The target is a bacterial acyltransferase.

Target sequence: MKKIFFLISKVIIPLFYSQKYLTGRWFQYPNVEGYKWCWKAVFLQKILGKNRKVPWPISGQIVVGNKDNIHFDINDLNNFQHYGCYFQNYRGNITLGKGTYIAPNVGIITENHDLLNLDLHQKAQDVVIGEQCWIGMN

Starting binder sequence: GPRPEYNVVLSYPKDKEKAQYVISPGGVLYVFNSPDEVTEFLRKNYEVLEEREEPGEERIRLSFVVRRR

All structures and effects described here come from computational prediction, and no binding has been measured.

## Step 1: position 22

The interface with the target after replacing V with W at binder position 22 is predicted to be far less stable than in the starting design, the first incumbent. V22, in the binder's second strand, forms backbone hydrogen bonds with target V128 and G130 and rests against I129. The variant cannot be placed reliably, suggesting that the indole ring is too bulky where the two backbones pair.

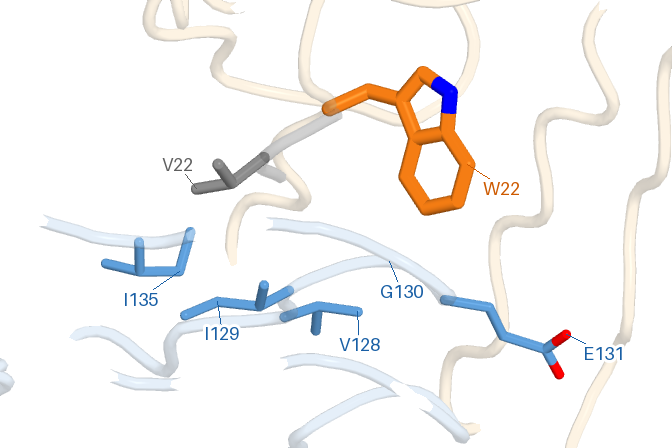
V to W at position 22, overlaid on the earlier design's pose near target V128, I129, G130 and I135, with the old side chain gray, the new one orange and target residues blue. Here and below, any dashes link polar atoms that lie close in one sampled model; some don't hold up in repeat predictions, and the text doesn't count them.

## Step 2: position 5

With E to P at position 5, predicted affinity for the target stays about where it was. Neither side chain makes lasting contact with the target from this binder loop, which may explain why trading a charge for a rigid ring matters little. The incumbent stands.

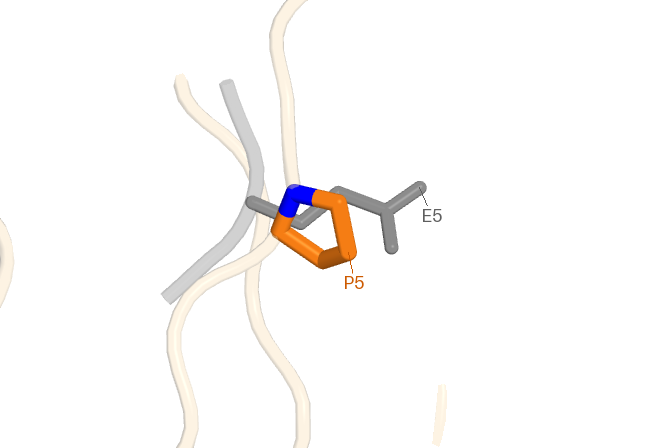
E to P at position 5, with no target residue near enough to draw.

## Step 3: position 19

The modelled interaction made by the variant with A to E at position 19 loses much of its strength against the incumbent. Binder A19, in the second strand, sits against target D126. Glutamate would bring a longer, negatively charged side chain beside that aspartate, a plausible reason why no dependable complex emerges. A19 stays.

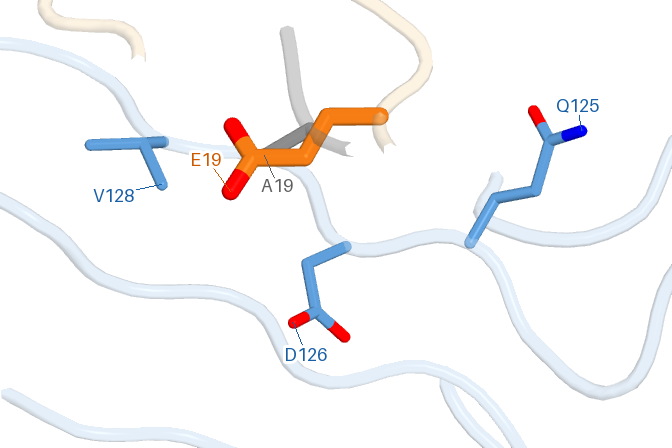
A to E at position 19, beside target Q125, D126 and V128.

## Step 4: positions 10, 19 and 22

For the variant with L to Y at position 10, A to V at 19 and V to N at 22, predicted affinity falls far below the incumbent's. Binder L10 only grazes target V128, I129 and G130, whereas A19 and V22 lie in the pairing strand. Crowding target D126 or putting a polar amide against I129 could each be costly, but the variant's position is uncertain and the causes cannot be separated. All are discarded.

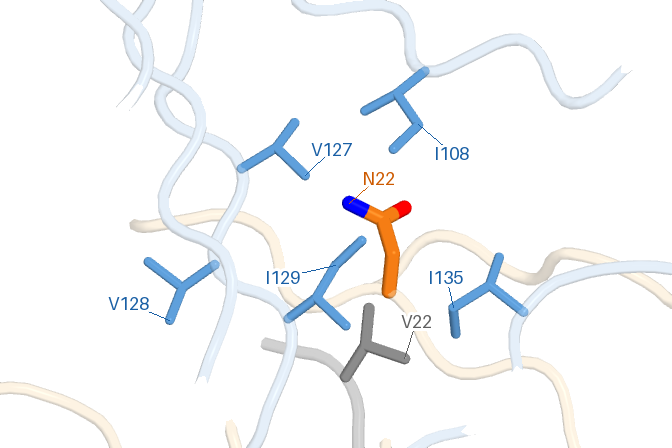
V to N at position 22, among target I108, V127, V128, I129 and I135.

## Step 5: position 19

Per the model, A to S at position 19 sharply lowers affinity for the target. Serine adds only a hydroxyl to the methyl group that meets target D126, yet the binder no longer has a well-defined placement. Charge repulsion cannot explain this, so the position may need a side chain that is both small and nonpolar. The incumbent is retained.

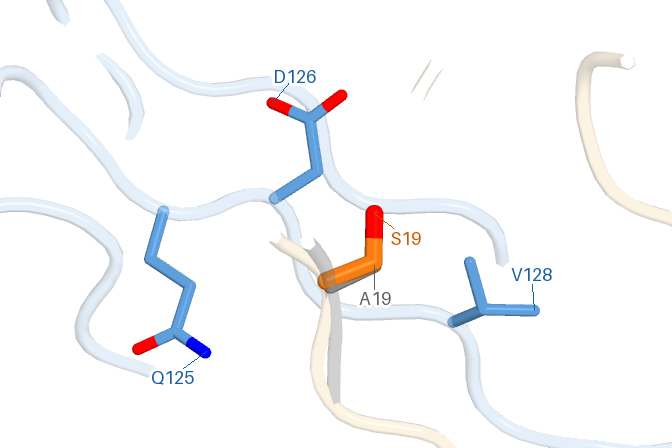
A to S at position 19, beside target Q125, D126 and V128.

## Step 6: positions 10, 20 and 21

In the variant with L to F at position 10, Q to W at 20 and Y to K at 21, the binder's predicted hold on the target is much weaker. Binder Q20 touches target Q125 and pairs its backbone with D126 and V128, while Y21 covers V128. Added bulk or loss of that aromatic cover may be responsible, but no trustworthy complex is available to show which. None is kept.

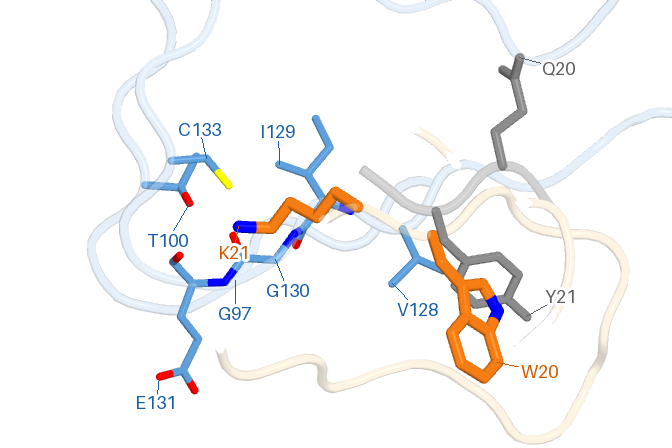
Q to W at position 20 and Y to K at 21, overlaid on the earlier design's pose near target T100, V128, I129 and E131.

## Step 7: position 21

The computed interface after Y to P at position 21 is far less stable, and the binder's placement becomes unreliable. Proline removes the ring that lies against target V128. It also lacks an amide hydrogen and restricts the backbone, so it probably distorts the strand between binder residues 20 and 22, both of which hydrogen-bond to the target. Y21 remains.

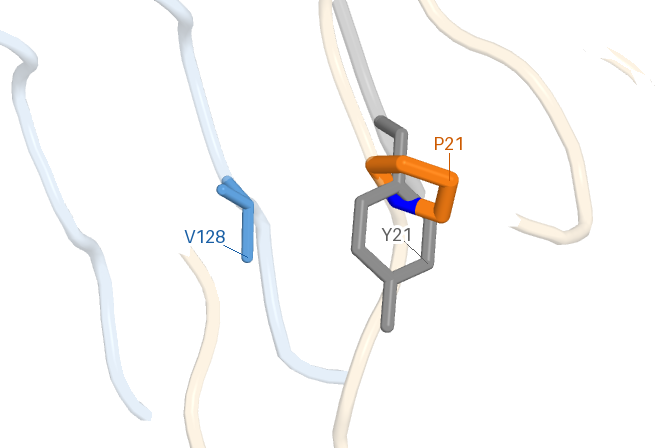
Y to P at position 21, next to target V128.

## Step 8: position 20

With Q to L at position 20, affinity for the target is expected to increase. Leucine preserves the contact with target Q125 and the backbone bonds to D126 and V128, and binder K18 gains a backbone hydrogen bond with D126. A nonpolar side chain here may seat the strand better and so extend the pairing. This variant becomes the incumbent.

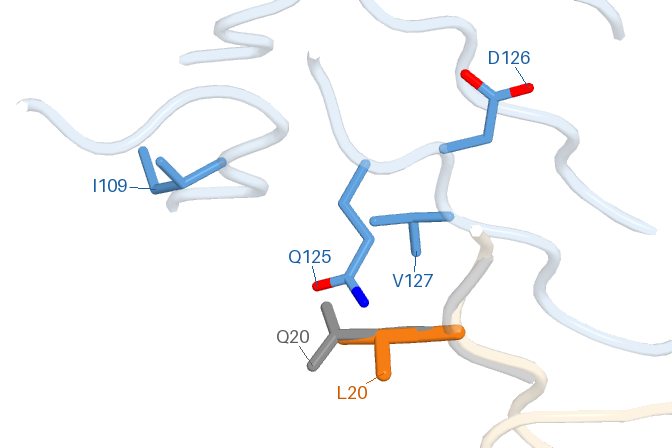
Q to L at position 20, near target I109, Q125, D126 and V127.

## Step 9: positions 20, 29 and 59

The predicted interaction made by the variant with L to I at position 20, L to K at 29 and R to D at 59 loses a great deal of strength. In the incumbent, binder L20 pairs with the target strand, L29 lies against target I135, and R59 hydrogen-bonds to target T95. The replacements alter side-chain branching, put a charge at a hydrophobic contact and reverse another charge. Any could account for the poorly defined complex, and the incumbent stands.

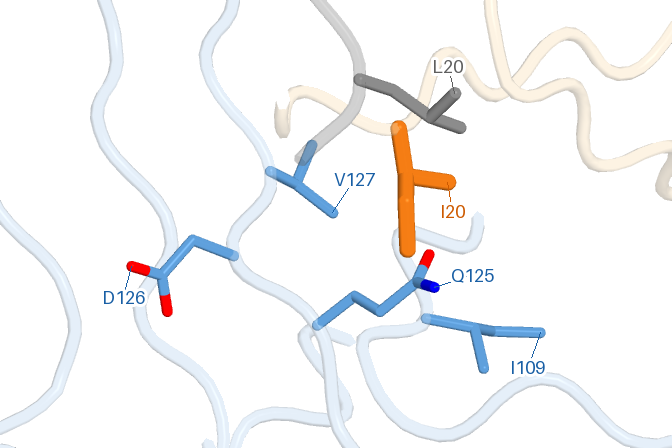
L to I at position 20, near target I109, Q125, D126 and V127.

## Step 10: positions 16, 24 and 28

For the variant with K to T at position 16, S to N at 24 and V to E at 28, predicted affinity rises relative to the incumbent. All lie in binder loops. N24 keeps serine's contact with target C133 and adds a hydrogen bond to the backbone of W134, plausibly through its longer reach. T16 gives up lysine's salt bridge with target D126 and only brushes that residue, while position 28 has no persistent contact before or after. The new bond may help, although no replacement is tested alone. All are carried forward.

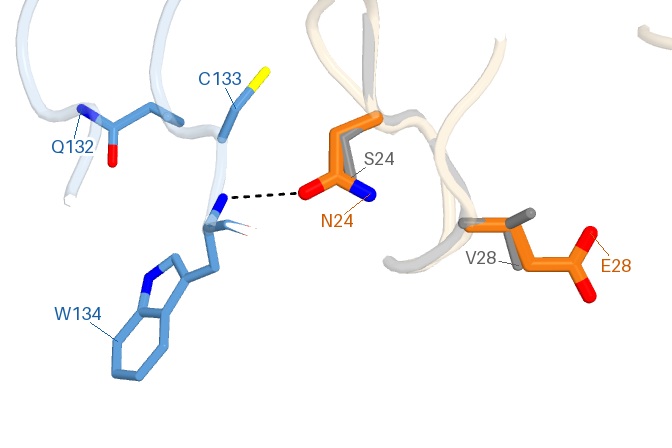
S to N at position 24 and V to E at 28, with target Q132, C133 and W134.

## Step 11: positions 19 and 20

Per the model, A to H at position 19 with L to S at 20 greatly lowers affinity, leaving the binding arrangement unresolved. Histidine puts a large polar ring where alanine meets target D126, and serine removes leucine's hydrophobic bulk. The result fits the earlier sensitivity of position 19, but either replacement could contribute. Neither is adopted.

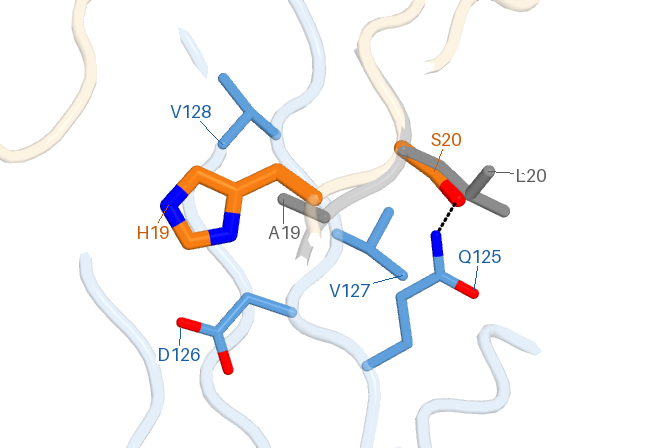
A to H at position 19 and L to S at 20, along target Q125, D126, V127 and V128.

## Step 12: position 18

In the variant with K to N at position 18, the binder's modelled hold on the target is stronger. Like lysine, asparagine touches target Q125 and pairs its backbone with D126, but it also hydrogen-bonds to Q125 and to the backbone of A124. Its short amide appears well suited to the target loop at this end of the paired strands. N18 joins the incumbent.

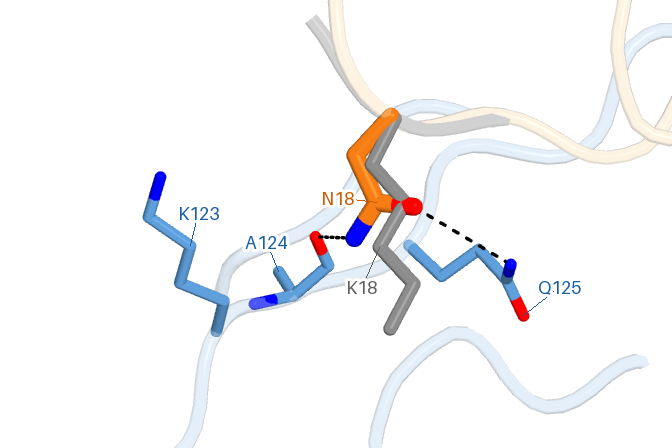
K to N at position 18, beside target K123, A124 and Q125.

## Step 13: positions 31 and 59

The interface after V to S at position 31 and R to W at 59 is predicted to be more stable. In the binder's fifth strand, W59 exchanges arginine's hydrogen bond to target T95 for packing against both H71 and T95. Position 31, in the third strand, has no sustained target contact in either form, and binder L20 loses its contact with target Q125. The broad indole surface is the likelier source of the gain, though it is not isolated. Both replacements are kept.

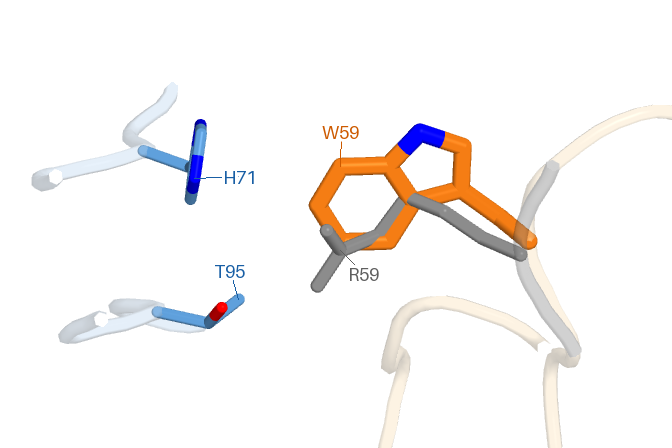
R to W at position 59, with target H71 and T95.

## Step 14: positions 11 and 22

With S to G at position 11 and V to F at 22, predicted affinity decreases steeply and no credible placement is found. Binder S11 only skims target T95, V128 and E131, but glycine could loosen the first strand. Phenylalanine may crowd target I129, as proposed for tryptophan in step 1. The incumbent is unchanged.

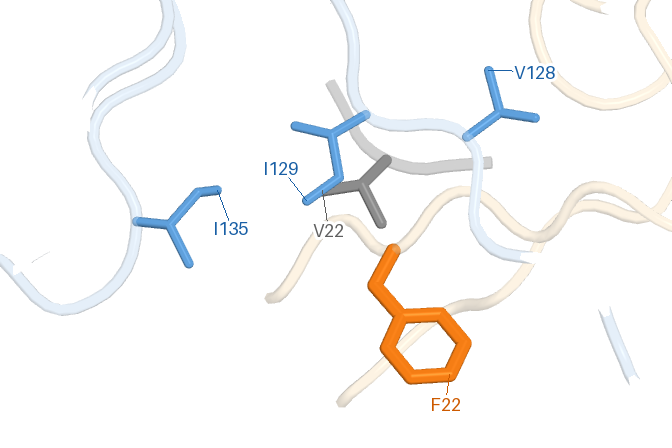
V to F at position 22, overlaid on the earlier design's pose near target V128, I129 and I135.

## Step 15: position 11

The computed interaction made by the variant with S to T at position 11 roughly keeps the incumbent's strength. Threonine retains the hydroxyl and the same marginal contacts with target T95, V128 and E131, so its extra methyl apparently adds little. S11 stays.

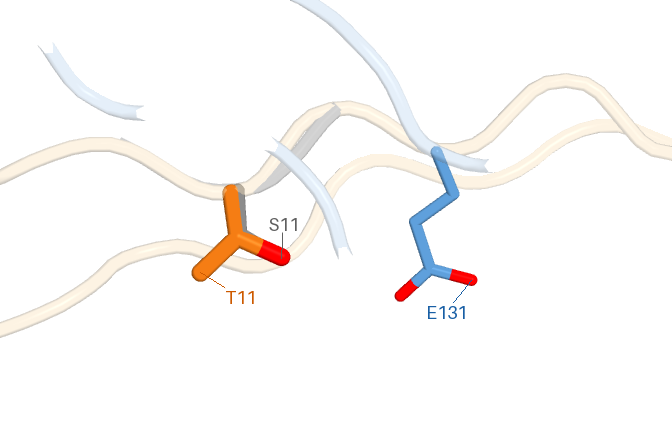
S to T at position 11, near target E131.

## Step 16: positions 24 and 61

For the variant with N to V at position 24 and R to E at 61, expected affinity falls far below the incumbent's. Valine has no polar side chain to bond with the backbone of target W134. Binder R61, initially salt-bridged to target E131, now contacts it only lightly, but glutamate there could repel it. The complex is too uncertain to distinguish these effects, and both replacements are dropped.

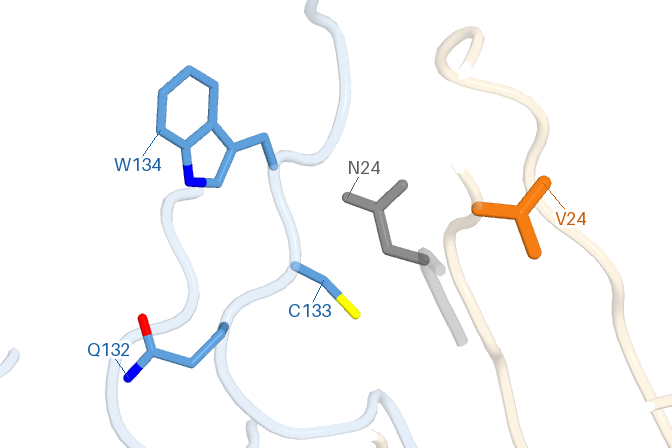
N to V at position 24, overlaid on the earlier design's pose near target Q132, C133 and W134.

## Step 17: positions 5, 16 and 59

Per the model, combining E to P at position 5, T to V at 16 and W to R at 59 lowers affinity. P5 again stays off the target, V16 makes fuller contact with target D126, and binder L20 regains target Q125. R59 recovers its hydrogen bond to target T95 but loses tryptophan's packing against H71 and T95. Together with step 13, this supports a preference for tryptophan, although an effect of the other replacements is not excluded. The incumbent stands.

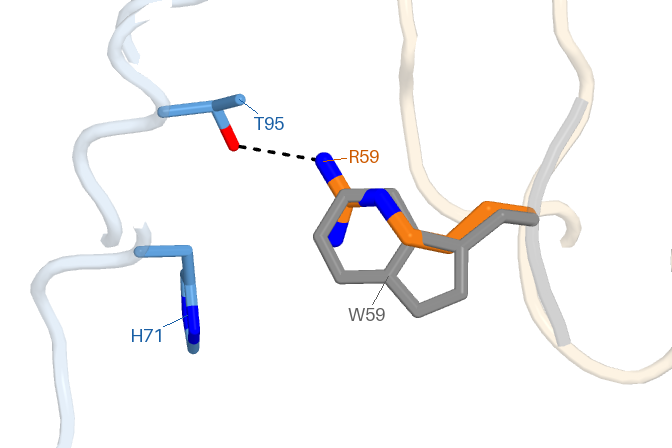
W to R at position 59, with target H71 and T95.

## Step 18: positions 10 and 20

In the variant with L to A at position 10 and L to D at 20, the binder's predicted hold is far weaker, with no settled placement. Aspartate introduces a negative charge into the segment paired with target D126 and V128, and it generally suits strands poorly. L10 has little target contact, but shortening it might weaken the binder's own fold. Both leucines remain.

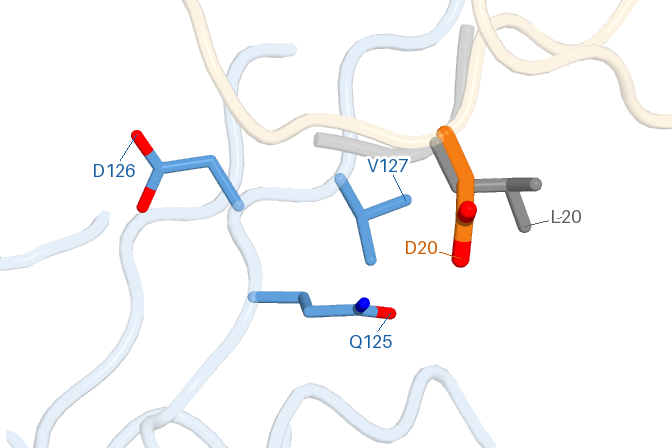
L to D at position 20, near target Q125, D126 and V127.

## Step 19: positions 21 and 24

The modelled interface after Y to F at position 21 and N to F at 24 is less stable. F21 still covers target V128. F24 lies against target C133, W134 and M137 but loses asparagine's hydrogen bond to the W134 backbone. Wider nonpolar contact may not repay that loss, though removal of the tyrosine hydroxyl could also matter. Neither replacement is kept.

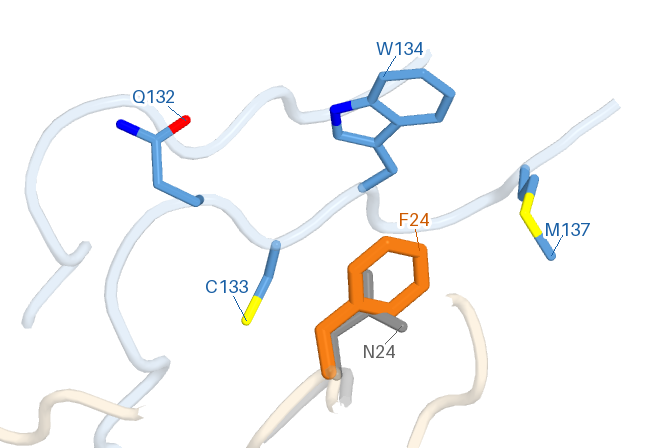
N to F at position 24, with target Q132, C133, W134 and M137.

## The resulting design

The best design overall is the one from step 13, with a confidently modelled interface and a predicted affinity far above that of the starting design. It carries T16, N18, L20, N24, E28, S31 and W59.

Final binder sequence: GPRPEYNVVLSYPKDTENALYVINPGGELYSFNSPDEVTEFLRKNYEVLEEREEPGEEWIRLSFVVRRR

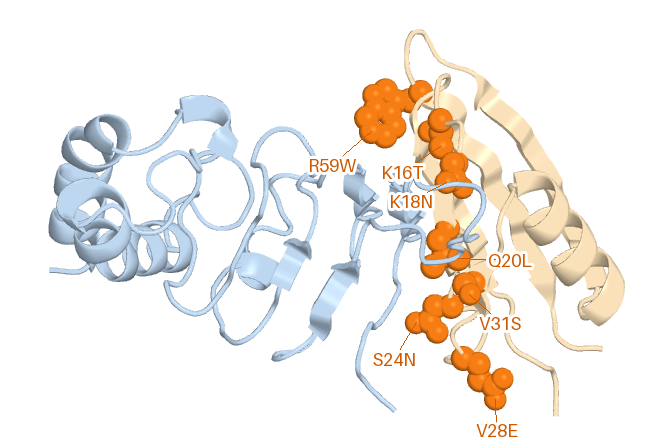
The final complex, with the target pale blue, the binder pale orange and side chains that differ from the start as orange spheres.

## What the target favors

The predictions favor a binder strand, residues 18 to 22, that pairs its backbone with target D126, V128 and G130. Along it, they prefer asparagine at 18 to bond with the target loop at A124, small nonpolar alanine at 19, leucine at 20, an aromatic ring at 21 over target V128, and compact valine at 22 against target I129.

Beyond this strand, the favored design has asparagine at 24 bonding to the backbone of target W134, leucine at 29 against target I135, and tryptophan at 59 across target H71 and T95, although the evidence for each comes from combined replacements. Binder V9 adds backbone pairing with target E131, and Y12 also covers V128, but neither was varied. Positions 5 and 11 tolerate proline and threonine respectively, and the starting salt bridges from binder K16 and R61 appear dispensable.

The clearest things to avoid, according to the predictions, are glutamate or even serine at 19, proline at 21 and tryptophan at 22. Combined replacements also caution against other bulky or polar residues at 19 and 22, small polar or acidic residues at 20, and giving up the hydrogen bond at 24 for nonpolar contact.